Side-chain substitutions in a minibinder against a MerR family regulator

The binder covers a mostly helical surface of a MerR family transcriptional regulator, where leucines, valines, a methionine and a tyrosine lie among charged side chains and beside a short loop. All structures and outcomes here come from computation, and none has been measured.

Target: MQITAVTALFADLPEGELRAWIARGWIRPEPAAQEIAREVVASEGQEWEFEEIDIARVRLVYDLRRAMEIQEDTVPLVLSLLDQVYALRGELRSVLRAIDAQPAPVRESIRALLRR

Starting binder: SLEARVERSYRVARRELEGDEDAVRVLEEAYERAKSAVENGDDEKADEGLLVFLLLFLDGQANYRALN

The 68-residue binder meets the target with helices 1 and 3. Substitutions are always in the binder, and each variant is compared with its parent, the best design up to that point.

We begin in helix 3 with F53M and F57W. F53 grazes the target's M68, while F57 rests against target L60, D63, L64 and M68. The result is a predicted loss. M53 finds no steady partner, and W57 keeps the nonpolar contacts but leaves D63. The larger ring may fit less well, although the two changes cannot be separated.

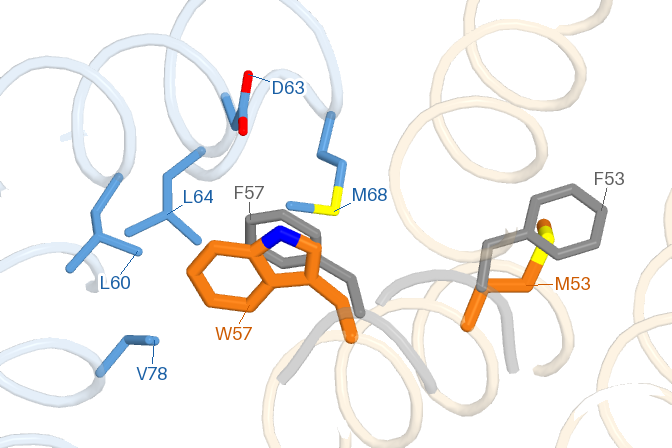
F57W and F53M near target L60, D63, L64 and M68, with old side chains gray, new ones orange and target residues blue. These views use one predicted model apiece and draw its polar contacts as dashes; the text goes by what most predictions agree on, which may be fewer bonds.

The next variant combines R5V and Q61V. R5, in helix 1, hydrogen-bonds to the backbone of target M68 and lies against E69. Q61, in helix 3, touches target L60 and bonds to Y86 through its backbone. The pair is predicted to bind far more weakly, and the model cannot place it with confidence. A valine side chain cannot donate arginine's hydrogen bond, which offers one explanation.

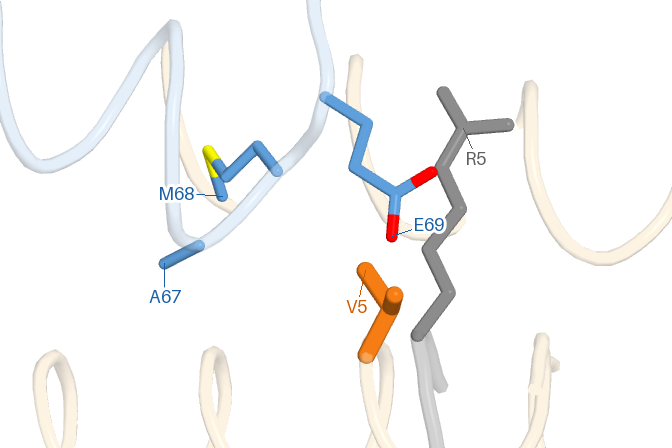
R5V overlaid on the parent's pose, beside target A67, M68 and E69.

R5F with F53I changes the same arginine and the ring that brushes target M68. This brings a large predicted loss, again with no reliable pose. Phenylalanine has bulk but neither a charge nor a donor, so a polar group may be needed at position 5.

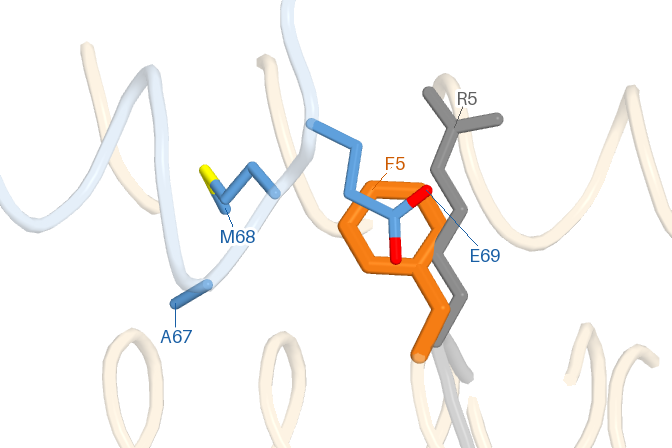
R5F overlaid on the parent's pose, beside target A67, M68 and E69.

Now consider F57Y with Q61V, replacing the ring against target L60, D63, L64 and M68 and the glutamine next to L60 and Y86. This variant is expected to be a stronger binder and becomes the parent. Y57 gives up L64, keeps the other contacts and hydrogen-bonds to D63, while V61 retains the backbone bond to Y86. A ring tipped with a hydroxyl plausibly suits a nonpolar patch bordered by an acid. Since Q61V is tolerated here, R5V becomes the likelier cause of the earlier setback.

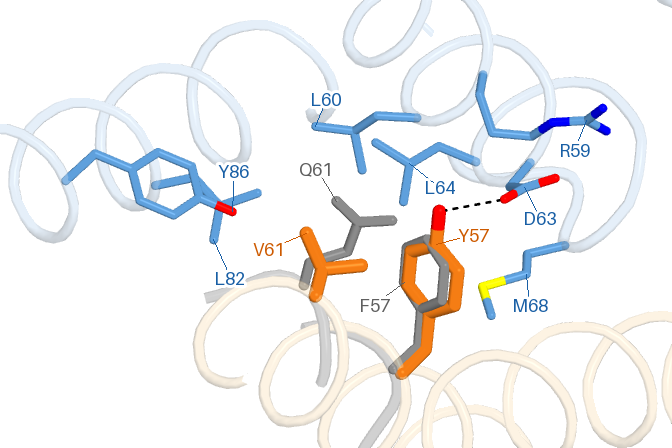
F57Y and Q61V among target L60, D63, L64, M68 and Y86.

R8H and R65L replace two arginines. R8, in helix 1, touches target A67, bonds to its backbone and forms a salt bridge with E69. R65, in helix 3, lies against target Y86 and hydrogen-bonds to it. By the model, the variant is less likely to bind. L65 stays on Y86, but H8 keeps only the packing against A67. Histidine is shorter and mostly neutral, so the missing polar links may be the cost.

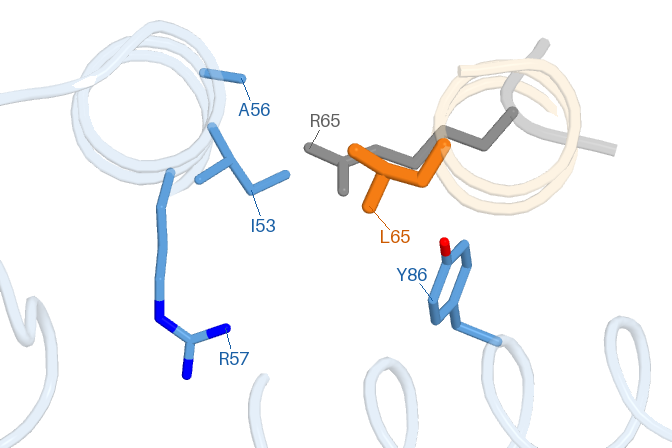
R65L near target I53, A56, R57 and Y86.

F53M returns, paired with A66E. F53 only skims target M68, and A66, late in helix 3, touches target R89. The outcome is a predicted gain, and both substitutions are carried forward. Neither new residue has a steady target contact, so the contacts do not explain the result. A glutamate might benefit from the target's arginines at longer range.

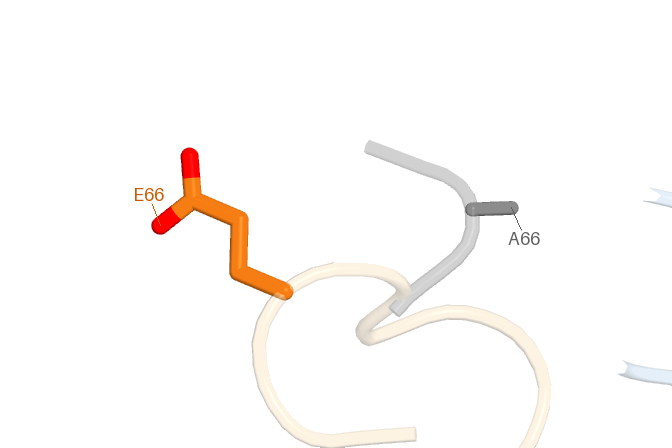
A66E with the old binder overlaid on the new pose, and no target residue near enough to draw.

L54I and L58I alter the middle of helix 3, where L54 touches target M68 and I70, and L58 touches target V78. The variant is inferior by the score. Both isoleucines keep the same partners, leaving no obvious cause. Isoleucine branches close to the backbone and may suit a helix less well than leucine.

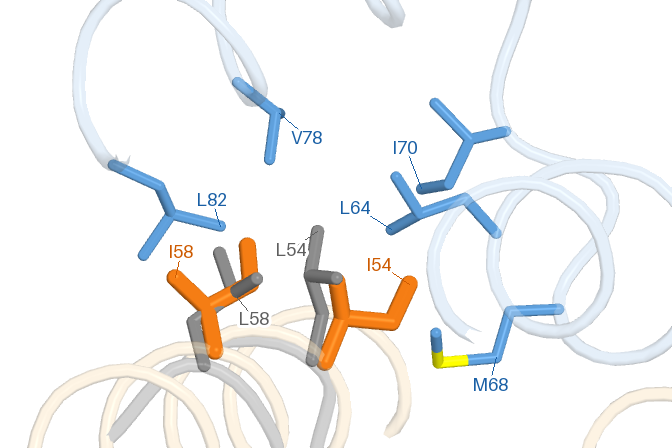
L54I and L58I facing target M68, I70 and V78.

R5K and R15K exchange one basic residue for another in helix 1. R5 bonds to the backbone of target M68, and R15 pairs with target D63 while lying near R59. The predicted loss is large. K5 still touches E69 but drops the hydrogen bond, and K15 has no lasting contact. Positive charge alone appears insufficient, perhaps because arginine's longer reach and broad array of donors matter at one or both sites.

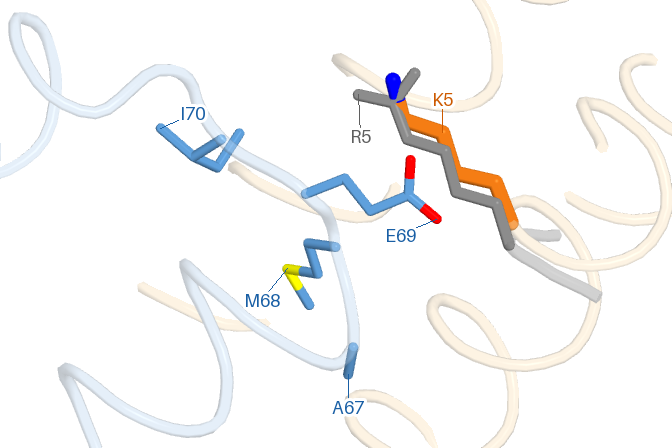
R5K beside target A67, M68, E69 and I70.

Next, R5V removes the arginine at target M68 and E69, while S36E changes a helix 2 serine with no steady target contact. This variant is expected to be a much weaker binder, and its position on the target is uncertain. With S36 outside the interface, suspicion again falls mainly on losing R5.

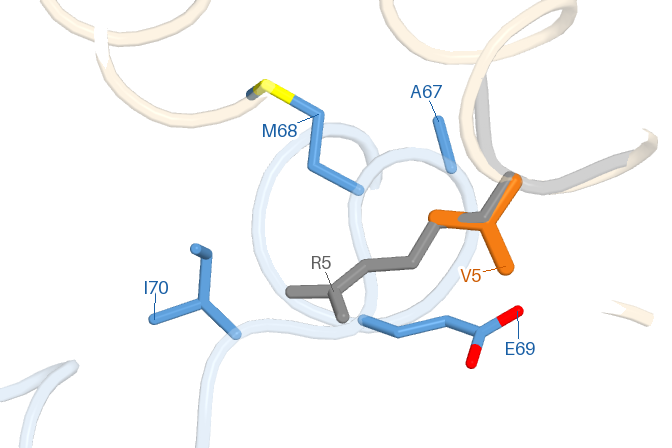
R5V overlaid on the parent's pose, near target A67, M68, E69 and I70.

R5H is tried with A62L. R5 makes its bond to target M68, and A62, in helix 3, bonds to target R89 through its backbone. The pair is predicted to bind more weakly. H5 preserves the M68 bond and L62 reaches target L82, V85 and Y86, but binder R8 and V61 lose their bonds to target A67 and Y86. Keeping a donor on M68 may be why the drop is smaller than with the other replacements of R5.

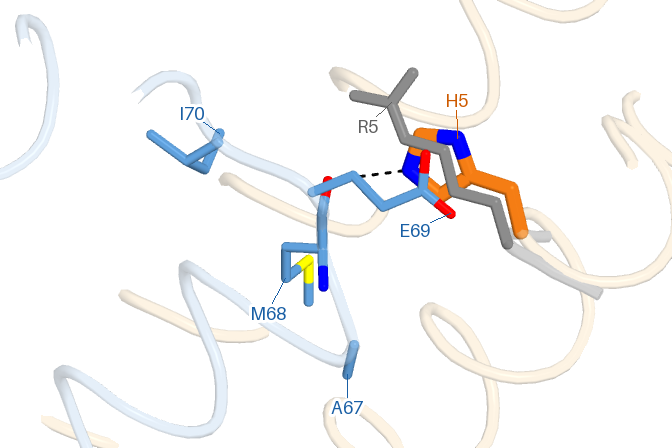
R5H beside target A67, M68, E69 and I70.

S9A changes a helix 1 serine in faint contact with target A67 and M68, and N68R changes the binder's terminal residue, which has no steady partner. Together they give a predicted loss. A9 settles against M68, while the new arginine touches target Y86 and R57. Repulsion from R57 may contribute, as may the loss of binder R8's bond to target A67.

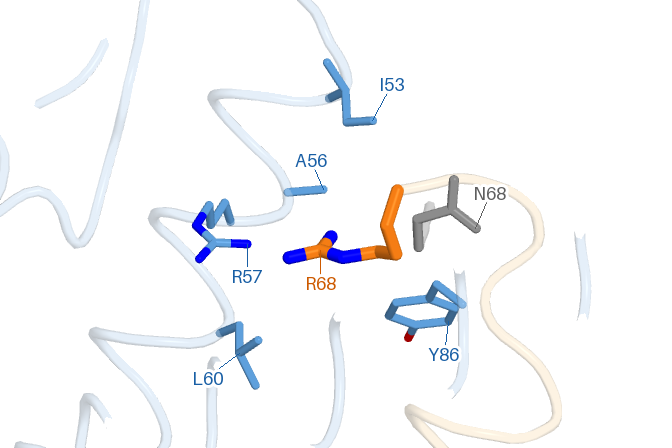
Binder substitution N68R near target I53, R57 and Y86.

Y57A and A62L shrink one side chain and enlarge another. Y57 covers target L60, D63 and M68 and bonds to D63, while A62 has its backbone bond to target R89. The model rates this variant less likely to bind. L62 again reaches L82, V85 and Y86, but A57 scarcely meets M68. The added packing probably cannot make up for the missing ring and hydroxyl.

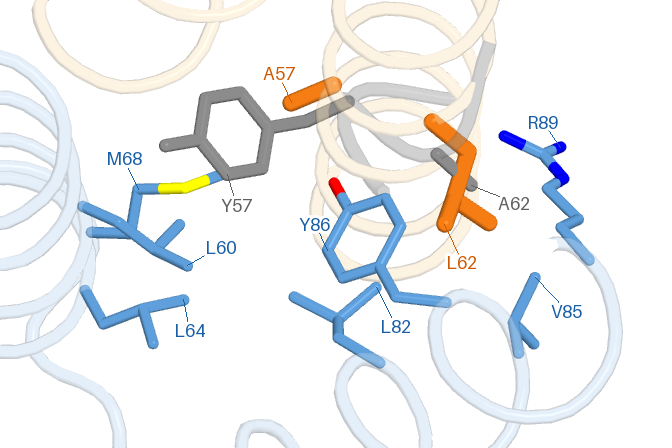
A62L and Y57A with target L60, M68, L82, V85, Y86 and R89.

L54Y replaces the leucine on target M68 and I70, and N68G trims the binder's free terminal residue. Predicted binding is essentially unchanged, so the parent stays. Y54 keeps both partners, and G68 brushes target I53 and Y86. Binder R65 gains a salt bridge to target D63 while binder L58 leaves target V78, and such shifts may cancel. Position 54 seems to have room for a ring.

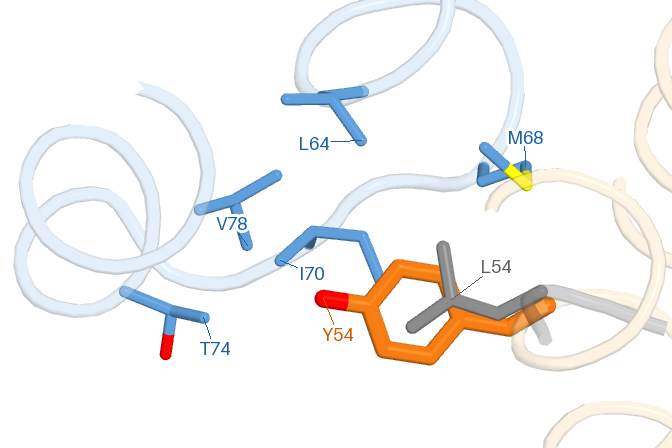
L54Y near target L64, M68, I70 and V78.

In the following variant, V12A shortens a helix 1 residue resting on target D63, A67 and M68, and R65F replaces an arginine that has no steady contact in this parent. It is expected to be a weaker binder. F65 meets target A56 and Y86, but A12 hardly reaches its three partners, and the backbone bonds of binder V61 and A62 disappear. Alanine may leave a gap, or the new ring may displace helix 3.

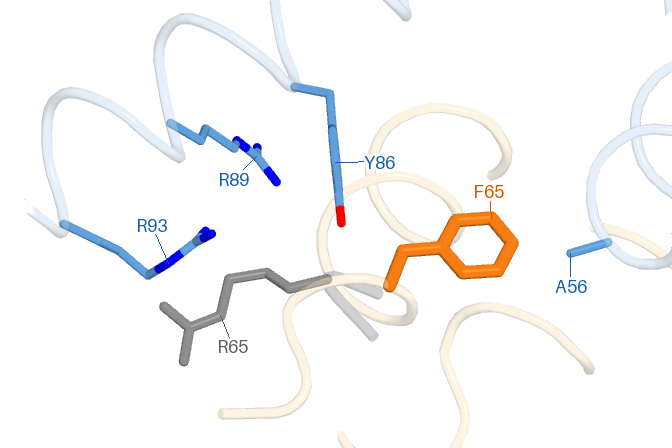
R65F near target A56, Y86, R89 and R93.

R5V is now combined with L54F, changing the arginine on target M68 and E69 and the leucine on target M68 and I70. The variant is far inferior by the score. V5 touches E69 but makes no bond to M68, while F54 adds target V78 as binder L58 loses it. Because a ring at 54 was tolerated before, R5V is the more probable cause.

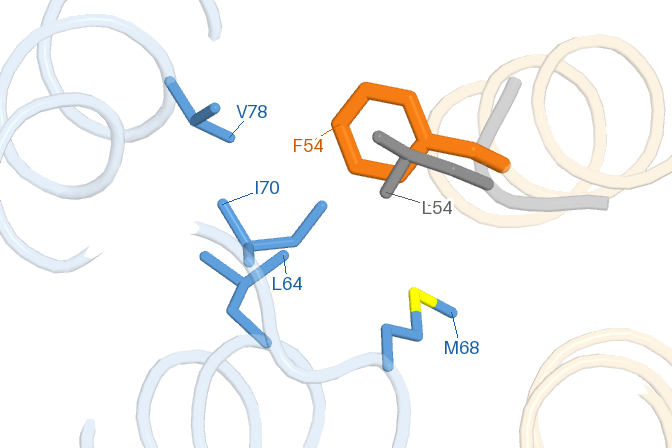
L54F near target L64, M68, I70 and V78.

R8E comes with L54I. In this parent R8 bonds to the backbones of target R66 and A67 and pairs with E69, while L54 touches target M68 and I70. Binding is predicted to be weaker. I54 keeps its partners, though binder L58 loses target V78, and E8 retains only packing on A67. As with histidine, the loss of R8's polar links is a reasonable explanation.

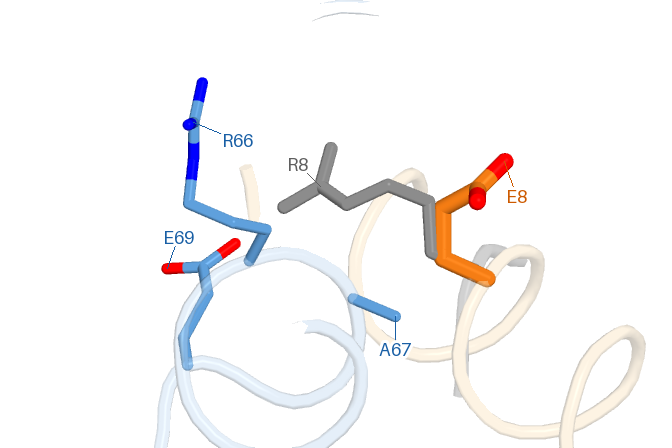
R8E beside target R66, A67 and E69.

A62L and R65L are next tested together. A62 offers only its backbone bond to target R89, and R65 has no steady partner. This pair yields a predicted gain and becomes the parent. L62 lies against target L82, V85, Y86 and R89, and L65 against Y86. Binder L58, D59 and E66 also gain contacts, although binder L54 leaves target I70 and the backbone bonds at 61 and 62 go. The leucines probably cover a nonpolar patch that was underused. Their earlier appearances came with changes at R5, R8 or Y57, which may have hidden a benefit.

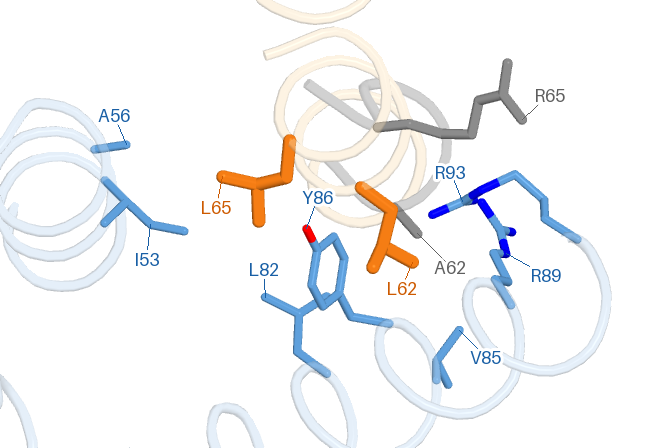
A62L and R65L against target L82, V85, Y86 and R89.

R5D and N63E introduce two acids. R5 holds target M68 and E69, and N63, in helix 3, hydrogen-bonds to target R89. The variant is far less likely to bind, by the model, which finds no dependable placement for it. Aspartate cannot supply arginine's hydrogen bond and may be repelled by E69, though N63E could also contribute.

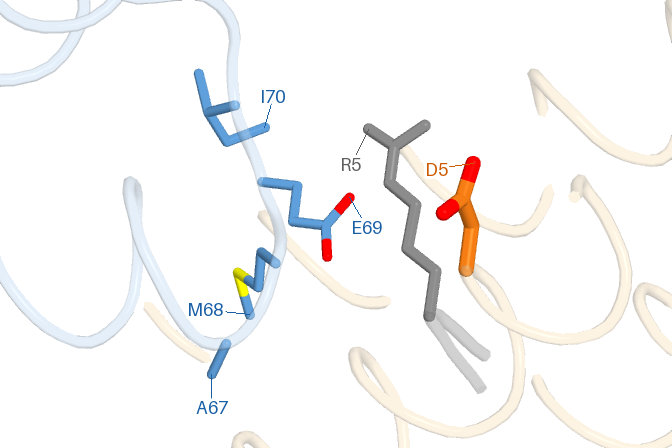
R5D overlaid on the parent's pose, near target A67, M68, E69 and I70.

The best design overall carries F53M, F57Y, Q61V, A62L, R65L and A66E. It is predicted to bind far more tightly than the starting binder, with a confidently modelled interface in which binder E66 now forms salt bridges to target R89 and R93.

Final binder: SLEARVERSYRVARRELEGDEDAVRVLEEAYERAKSAVENGDDEKADEGLLVMLLLYLDGVLNYLELN

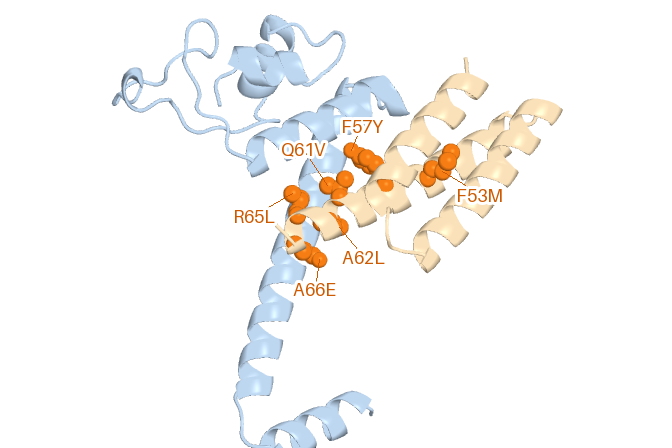
The whole final complex, with the target pale blue, the binder pale orange and side chains that differ from the start as orange spheres.

In helix 1, the predictions favor arginines at binder positions 5 and 8, where they bond to the backbone of target R66 through M68 and meet the acidic E69. Every variant replacing either one fares worse, although each also carries a second substitution. With less certainty, the predictions favor keeping V12 against target A67 and M68, and R15 paired with target D63.

In helix 3, they favor tyrosine at 57, covering target L60 and M68 while bonding to D63. Leucines at 54 and 58 suit target M68, V78 and L82, and leucines at 62 and 65 suit the patch around target Y86. Binder D59, N63 and E66 supply polar partners for target R89, with E66 also reaching R93. The changes to avoid, by these predictions, are losing the hydrogen bond at 5, placing acids at 5 or 8, shrinking 12 or 57 to alanine, using isoleucine at 54 or 58, and bringing positive charge near target R57.